# Antibody edits at the surface of a bacterial DUF3850 protein

The binder covered several strands of a bacterial DUF3850 domain-containing protein and their neighboring loops, a surface combining exposed backbone, charged side chains and tyrosines. It was an antibody Fv, with each chain numbered sequentially.

Target: MNHELKIWPQYFARVKDGTKTFEIRNNDRGFQMGDTVLLKEYVPTQVGEPGHYTGEYLARKVGYVYRAEGNSVVFSLMPLDWRVNE

Starting design: VH: QVQLVQSGAEVKKPGSSVKVSCKASGGSFSRYAISWVRQAPGQGLEWMGGIFPIFDTINYAQKFQGRVTITADESTSTAYMELSSLRSEDTAVYYCARKGPGNDDDEDYVVEGFSIWGQGTTVTVSS VL: QSALTQPASVSASPGQSITISCTGTSSDFDEDYDLSWYQQHPGKAPKLLIFDANQRPSGVSHRFSGSKSGNTASLTISGLQAEDEADYYCASGGLTVPTVFGTGTKVTVL

Predicted complex (target, then binder):
């Protein structure tokens, strides 16, 4: 399954350089190991400036998934060529 | 200026297949998501599927799963949609449309809208 | 997959304002998906009017405005003109996820 998520520039940069290897979301949309996530760099709305996409993207595989109470979820980000049974 | 130019109209018999092309010009091809949208006479718009070439990602509407194949040829900047096992209800205009970064010179464009559409390809399925 | 719900038709006199609703599920209106609006005149390809719920592309009249609240999006056409007579569609989706179009609304200028 494919997922798409907005991600703020400061977090996008850390996923890009490999220091941020996970995502935390308050809306578990059924993320499963092996799914694909497209992370879309998005500047949030600020005073006098509407939110917008920068046009930069990162694609990752969903690895380990932790489901907390409510609808909160944490999952690891694996390289796009990662395979579940390897 | 980016344009999407589609192949010409087709008349097909039930049970056959059709392959429609969509050639992009005036811009980068692989960084844009291309979708196929059809419209039967007097009906609304219906998304069939799409491809995002740089990430080699393809998705199909559940209704067309198993009958539609979407491909892209980056060397010719051309996307293709093939619909098999044609029926009379597949008579429609088929559009390709692009999502992706906006115009290279326009910072106001956002990735998520179909800002560029092909001219449409009429496919008529009749015996 | 269900289309987003729109009224079948809306009509008003020149100079009036109209609002077209677009309703779906919470998953259709996920904050990570784009909500867009399209205008289509007979025999022509659709034209993007609104993206990201309320943004206008360059060249689209300020008479068109969009909003989204909960599971409902709205397109407002102010100062209605004869050329606004067309079909209007909302859509929700993304780059690699399915797009869902609305059922479409025919706007008639009286």
């Amino acid at each position: 399954m494919n997922h798409e998520l907005k991600i703020w520039p400061q977090y996008f940069a850390r996923v890009k350089d490999g220091t941020k290897t996970f995502e935390i979301r308050n809306n578990d949309r059924g993320f499963q190991m092996g799914d694909t996530v497209l992370l879309k760099e998005y500047v949030p709305t600020q005073v006098g400036e509407p939110g917008h996409y920068t046009g930069e993207y990162l694609a990752r595989k969903v690895g380990y998934v932790y489901r907390a109470e409510g609808n909160s979820v944490v999952f690891s980000l694996m390289p796009l060529d990662w395979r579940v049974n390897e | 200026q980016v344009q999407l130019v589609q192949s010409g109209a087709e008349v097909k018999k039930p049970g056959s297949s059709v392959k429609v092309s969509c050639k992009a010009s005036g811009g980068s091809f692989s960084r844009y998501a291309i979708s196929w949208v059809r419209q039967a006479p007097g009906q609304g718009l219906e998304w069939m599927g799409g491809i995002f070439p740089i990430f080699d990602t393809i998705n199909y509407a559940q209704k067309f799963q198993g009958r539609v194949t979407i491909t892209a040829d980056e060397s010719t900047s051309t996307a293709y949609m093939e619909l098999s096992s044609l029926r009379s209800e597949d008579t429609a205009v088929y559009y390709c449309a692009r999502k992706g970064p906006g115009n290279d010179d326009d910072e106001d464009y956002v990735v998520e809208g179909f800002s560029i559409w092909g001219q449409g390809t009429t496919v008529t399925v009749s015996s | 997959q269900s289309a987003l719900t729109q009224p079948a038709s809306v009509s008003a006199s020149p100079g009036q304002s109209i609002t077209i609703s677009c309703t779906g599920t919470s998953s259709d209106f996920d904050e990570d998906y784009d909500l867009s609006w399209y205008q289509q005149h007979p025999g022509k390809a659709p034209k993007l009017l609104i993206f990201d719920a309320n943004q206008r592309p360059s060249g689209v009249s300020h008479r068109f405005s969009g909003s989204k609240s909960g599971n409902t999006a709205s397109l407002t056409i102010s100062g209605l003109q004869a050329e606004d007579e067309a079909d209007y569609y909302c859509a929700s989706g993304g780059l690699t996820v399915p797009t869902v179009f609305g059922t479409g609304t025919k706007v008639t200028v009286l």

Light CDR3 initially lay along target Asn2 to Glu4, light CDR1 faced target Lys6 and Arg29, and the heavy loops covered target Leu38, Lys40, Tyr53 and Tyr57. Each variant was compared with the incumbent, the best design up to that point. All structures and outcomes were predicted by modelling, and none was checked in the laboratory.

## The heavy loops and light CDR1

Glutamate in place of heavy Val111 lowered predicted affinity. The valine had made no persistent target contact, and the variant could not be placed reliably on the target, so contacts offered no explanation.

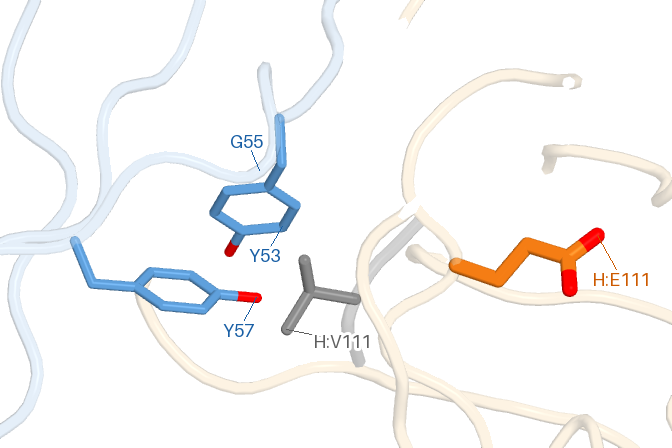
Glutamate in place of heavy Val111 near target Tyr53, Gly55 and Tyr57, with the old side chain gray, the new one orange and target residues blue. Dashes in these pictures mark polar contacts in a single prediction; only those that persist from model to model count as bonds in the text.

With leucine in place of heavy Phe52, aspartate in place of heavy Val111 and aspartate in place of light Glu31, predicted binding was about the same. The leucine gave up the ring's packing on target Leu38 and only grazed Tyr57, while heavy Asp111 brushed target Lys40 and Tyr53. Light Asp31 kept the hydrogen bond to target Lys6, a backbone interaction that either acid could supply.

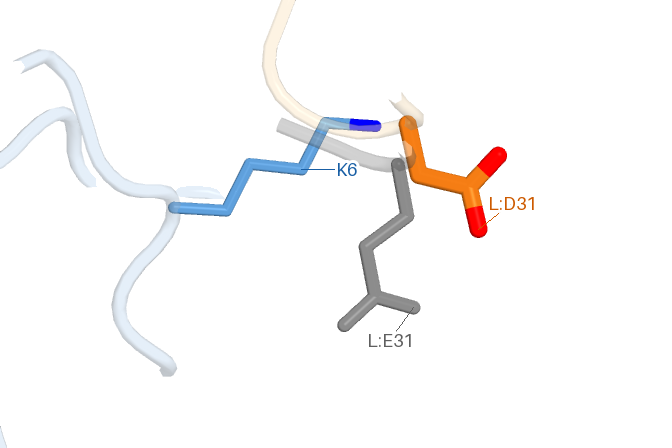
Aspartate in place of light Glu31, beside target Lys6.

## Light CDR3 and the N-terminal strand

Isoleucine in place of light Thr96 made predicted binding far stronger. The threonine's side-chain hydrogen bond to target Glu4 disappeared, but the backbone bonds to target Asn2 and Glu4 remained, and isoleucine packed against both residues and Leu38. Burying nonpolar surface was probably worth more here than the hydroxyl's bond. This variant became the incumbent.

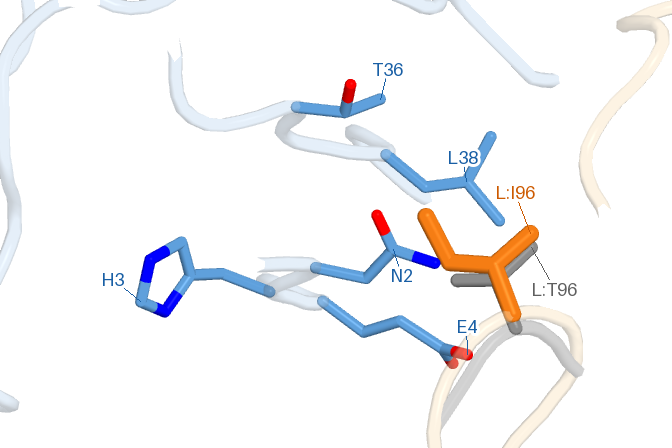
Isoleucine in place of light Thr96, with target Asn2, His3, Glu4, Thr36 and Leu38.

## The tyrosine patch and its border

Aspartate in place of heavy Ile54, together with tyrosine in place of heavy Glu112, was predicted to strengthen binding. Heavy Asp54 hydrogen-bonded to target Tyr57, where isoleucine had made no lasting contact. Heavy Tyr112 gave up the glutamate's salt bridge to target Lys40 and hydrogen bond to Tyr57, and packed on Lys40 and Tyr53. An aromatic ring can cover both a lysine's hydrocarbon stem and another ring, although neither edit could be credited alone. Both were carried forward.

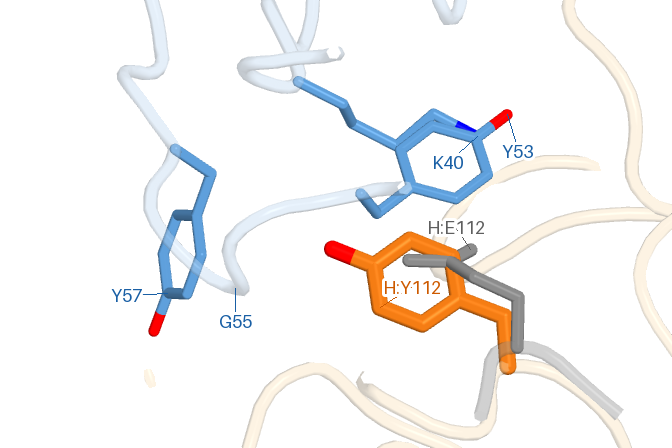
Tyrosine in place of heavy Glu112, with target Lys40, Tyr53, Gly55 and Tyr57.

The next variant had methionine in place of light Phe29, leucine in place of light Tyr33 and arginine in place of light Gln55, and its predicted affinity was higher. Before and after, light position 29 stayed clear of the target, 33 skimmed target Glu4 and 55 rested on target Pro50. Heavy Val110 regained packing on target Tyr53, but the contacts did little to explain the gain. All three edits joined the incumbent.

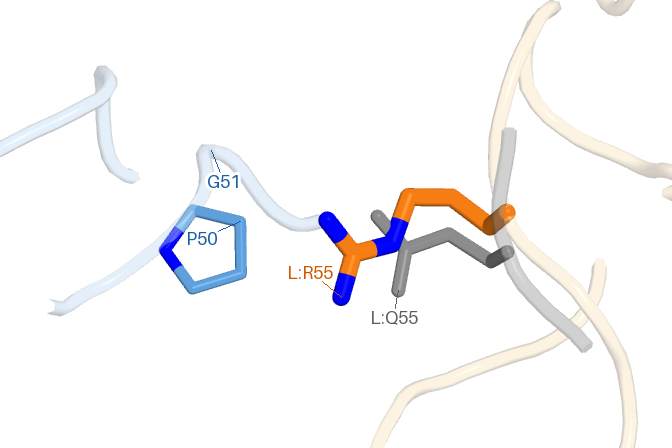
Arginine in place of light Gln55, near target Pro50 and Gly51.

Predicted binding was weaker with isoleucine in place of heavy Phe52 and glutamine in place of heavy Asn59. Isoleucine lost the ring's contact with target Tyr57, while glutamine, like asparagine, only grazed target Asn2. Reduced cover of that tyrosine may have contributed, although leucine at heavy 52 had been tolerated in another combination.

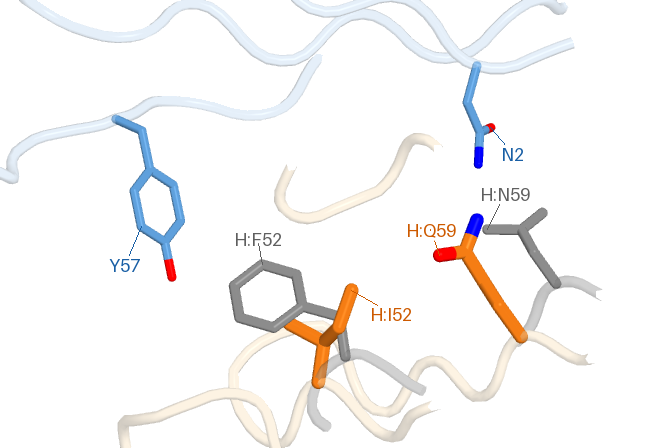
Isoleucine in place of heavy Phe52 and glutamine in place of heavy Asn59, with target Asn2 and Tyr57.

## Around the target's lysines and arginines

Serine in place of light Asp30 left predicted affinity essentially unchanged, and the incumbent stood. A hydrogen bond to target Arg29 replaced the salt bridge and packing, suggesting that a neutral polar partner sufficed there.

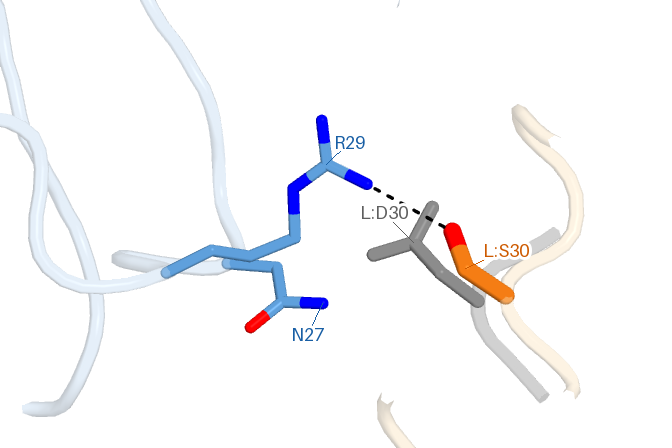
Serine in place of light Asp30, near target Asn27 and Arg29.

Aspartate in place of heavy Tyr112 was predicted to weaken binding. It still touched target Tyr53 but neither packed on Lys40 nor formed a salt bridge with it. The side chain was probably too short to span the site.

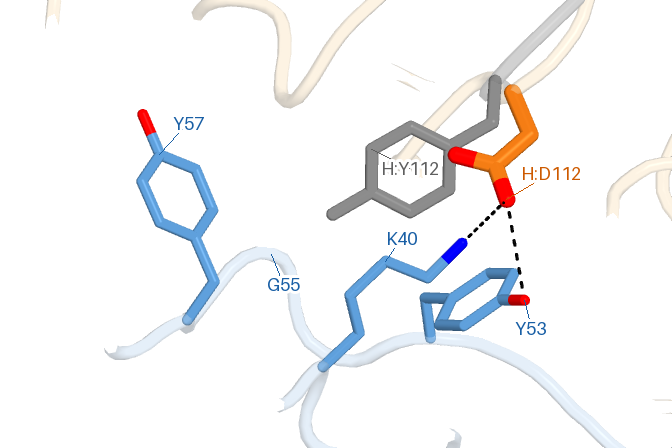
Aspartate in place of heavy Tyr112, with target Lys40, Tyr53 and Tyr57.

Glutamine in place of light Asp32, combined with arginine in place of light Ile96, gave far lower predicted affinity. Glutamine kept the hydrogen bonds to target Lys6 and Lys40 but lost the salt bridges to Arg25 and Arg29. Arginine lost the isoleucine's packing on target Asn2, Glu4 and Leu38 and its backbone bond to Asn2, and the binder shifted. A long, charged side chain plausibly fitted that snug site poorly, but the edits were not separated.

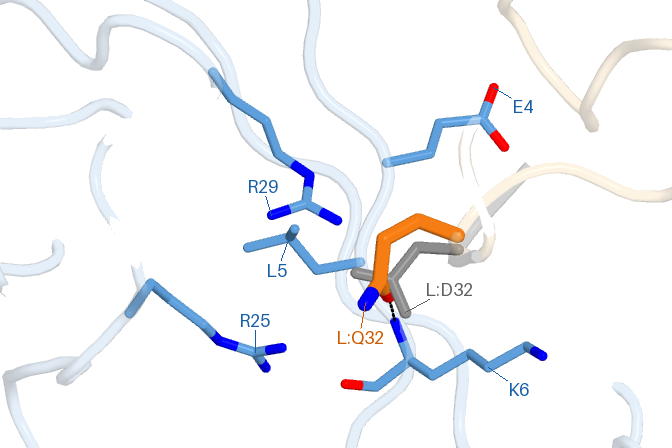
Glutamine in place of light Asp32, with target Leu5, Lys6, Arg25 and Arg29.

Predicted affinity was also lower with arginine in place of heavy Asp54 and tyrosine in place of light Asp52. Arginine lay against target Tyr57 without the aspartate's hydrogen bond, and tyrosine traded a salt bridge with target Lys6 for packing on Tyr53. Either lost polar interaction could have mattered, even though light Asp32 now paired with target Lys6.

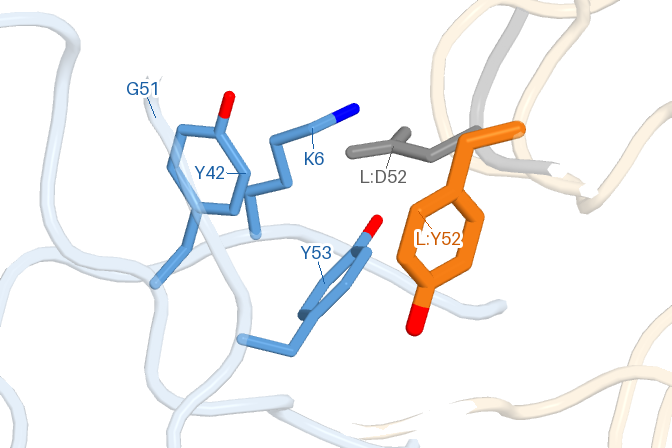
Tyrosine in place of light Asp52, with target Lys6, Tyr42 and Tyr53.

Asparagine in place of light Asp32 made little difference to predicted binding and was not adopted. Like glutamine, it lost the salt bridges to target Arg25 and Arg29 while preserving packing on Leu5 and hydrogen bonds to Lys6 and Lys40. The charge therefore seemed dispensable, pointing to light Arg96 or glutamine's extra length as the source of the earlier large loss.

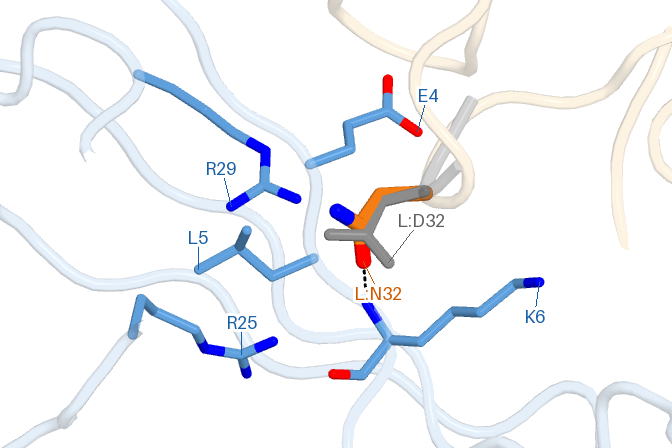
Asparagine in place of light Asp32, with target Leu5, Lys6, Arg25 and Arg29.

## Target Lys40 and the loop around Tyr53

A variant with arginine in place of heavy Asp54, isoleucine in place of heavy Tyr112 and methionine in place of light Leu33 had weaker predicted binding. Arginine lost the hydrogen bond to target Tyr57 and hardly reached it, isoleucine held target Tyr53 but not Lys40, and methionine lost a marginal contact with target Glu4. The heavy-chain losses resembled those in earlier weakened variants.

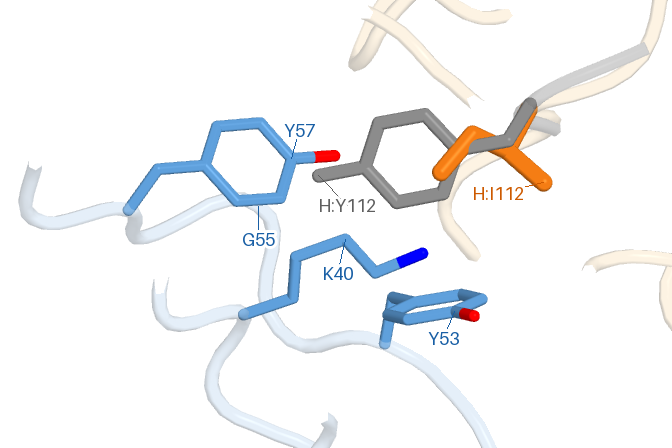
Isoleucine in place of heavy Tyr112, with target Lys40, Tyr53 and Tyr57.

Lysine in place of light Arg55 and serine in place of light Gly94 together lowered predicted affinity. Lysine left target Pro50 to hydrogen-bond with the Gly51 backbone and pack on His52. Serine hydrogen-bonded to target Glu4 and Lys40, where glycine had only skimmed Glu4, while light Val97 lost contact with target Asn2. The added bonds may not have repaid the cost of burying polar groups or disturbing the loop.

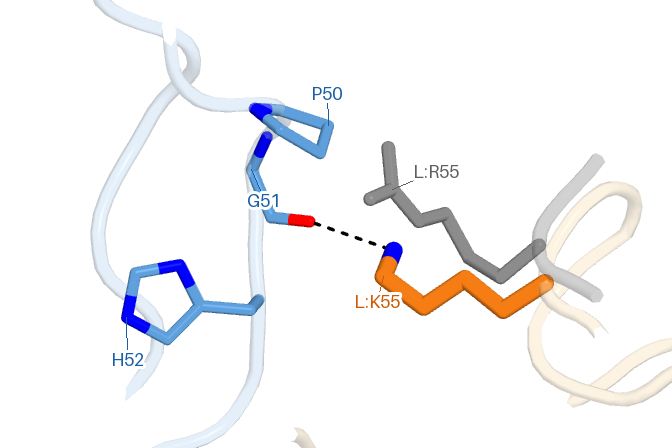
Lysine in place of light Arg55, with target Pro50, Gly51 and His52.

Predicted binding held about level with leucine in place of heavy Pro101 and glutamate in place of heavy Tyr112. Leucine extended the proline's packing on target Gly55 and Tyr57 to Lys40 and Tyr53. Glutamate restored the salt bridge to target Lys40 but sat near the like-charged Glu4. The leucine may have compensated for the missing ring, and the incumbent was retained.

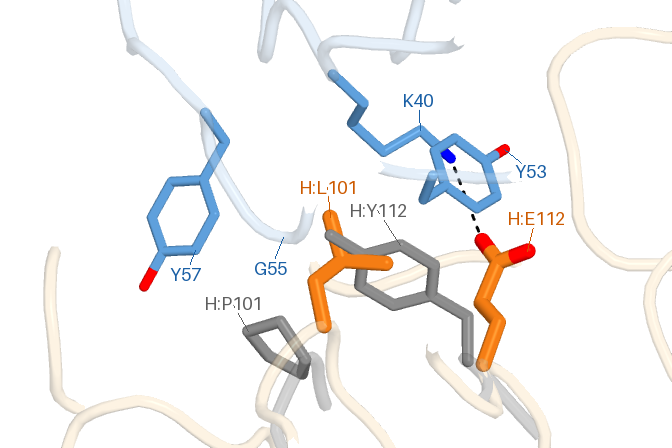
Leucine in place of heavy Pro101 and glutamate in place of heavy Tyr112, with target Lys40, Tyr53, Gly55 and Tyr57.

Arginine in place of heavy Tyr112, with asparagine in place of light Asp30, was predicted to weaken binding greatly. Arginine kept contact with target Tyr53 but brought positive charge close to Lys40, and heavy Pro101 came away from target Gly55 and Tyr57. Asparagine lost the salt bridge to target Arg29. Since serine had been tolerated at light 30, repulsion at heavy 112 was the likelier cause.

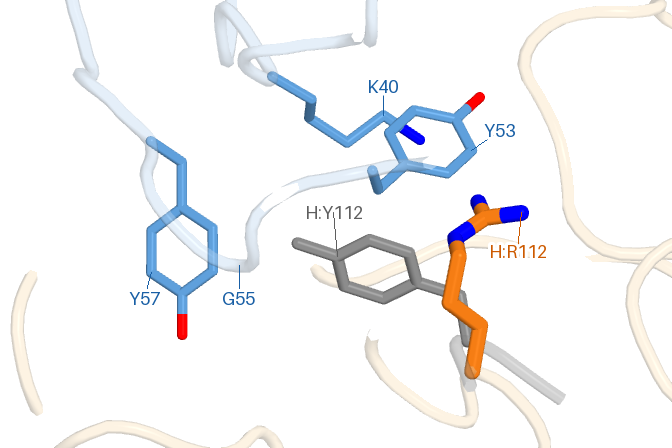
Arginine in place of heavy Tyr112, with target Lys40, Tyr53 and Tyr57.

## The light loops and heavy CDR2

Asparagine in place of light Glu31 and alanine in place of both light Asp52 and light Gly94 made predicted binding far weaker. The original residues had, respectively, hydrogen-bonded through the backbone to target Lys6, formed a salt bridge with it and grazed target Glu4. Alanine could not form that bridge, but no reliable complex emerged, leaving the cause uncertain.

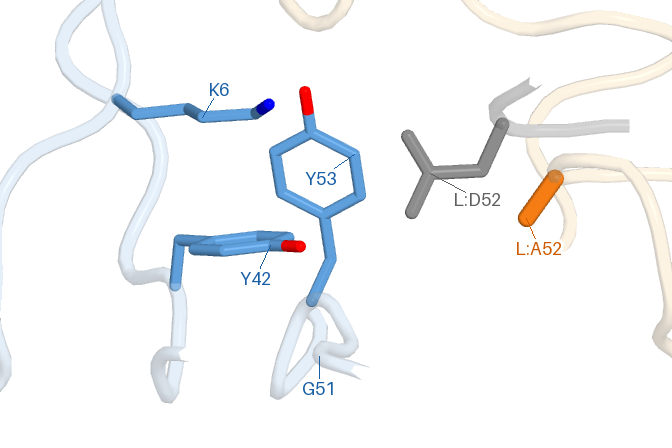
Alanine in place of light Asp52, with target Lys6, Tyr42 and Tyr53.

With tyrosine in place of heavy Phe55 and glycine in place of light Leu95, predicted affinity was lower. Tyrosine still packed on target Tyr57, Ala59 and Leu80, and glycine kept the backbone bond to target Glu4. Both lost contact with target Leu38, suggesting that this nonpolar side chain was better covered.

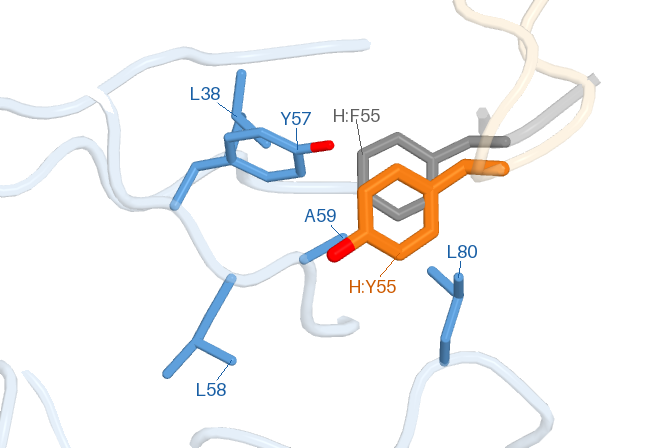
Tyrosine in place of heavy Phe55, with target Leu38, Tyr57, Ala59 and Leu80.

## The interface as a whole

The best design carried heavy Asp54 and Tyr112 with light Met29, Leu33, Arg55 and Ile96. Its interface was modelled with confidence, and its predicted binding was far stronger than the starting design's.

Best design: VH: QVQLVQSGAEVKKPGSSVKVSCKASGGSFSRYAISWVRQAPGQGLEWMGGIFPDFDTINYAQKFQGRVTITADESTSTAYMELSSLRSEDTAVYYCARKGPGNDDDEDYVVYGFSIWGQGTTVTVSS VL: QSALTQPASVSASPGQSITISCTGTSSDMDEDLDLSWYQQHPGKAPKLLIFDANRRPSGVSHRFSGSKSGNTASLTISGLQAEDEADYYCASGGLIVPTVFGTGTKVTVL

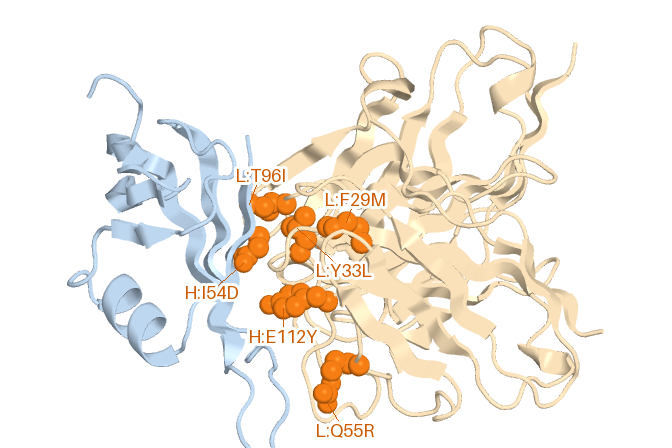
The final complex, with the target pale blue, the binder pale orange and side chains that differ from the start as orange spheres.

The predictions favored backbone hydrogen bonding from light 95 to 97 along target Asn2 to Glu4, reinforced by a branched nonpolar side chain at light 96, the clearest single gain. At heavy 112 they favored a ring spanning target Lys40 and Tyr53, though glutamate served alongside heavy Leu101. Evidence from combined edits supported nonpolar cover of target Leu38 and Tyr57 by heavy Phe52, heavy Phe55 and light Leu95, a small hydrogen-bond acceptor at heavy 54, and an acid at light 52 facing target Lys6. Light 30 and 32 each accepted a small neutral polar residue.

The predictions argued against aspartate at heavy 112 and glutamate at heavy 111. Less certainly, because other edits accompanied them, they also disfavored arginine at heavy 54, heavy 112 or light 96, and replacing light Gly94.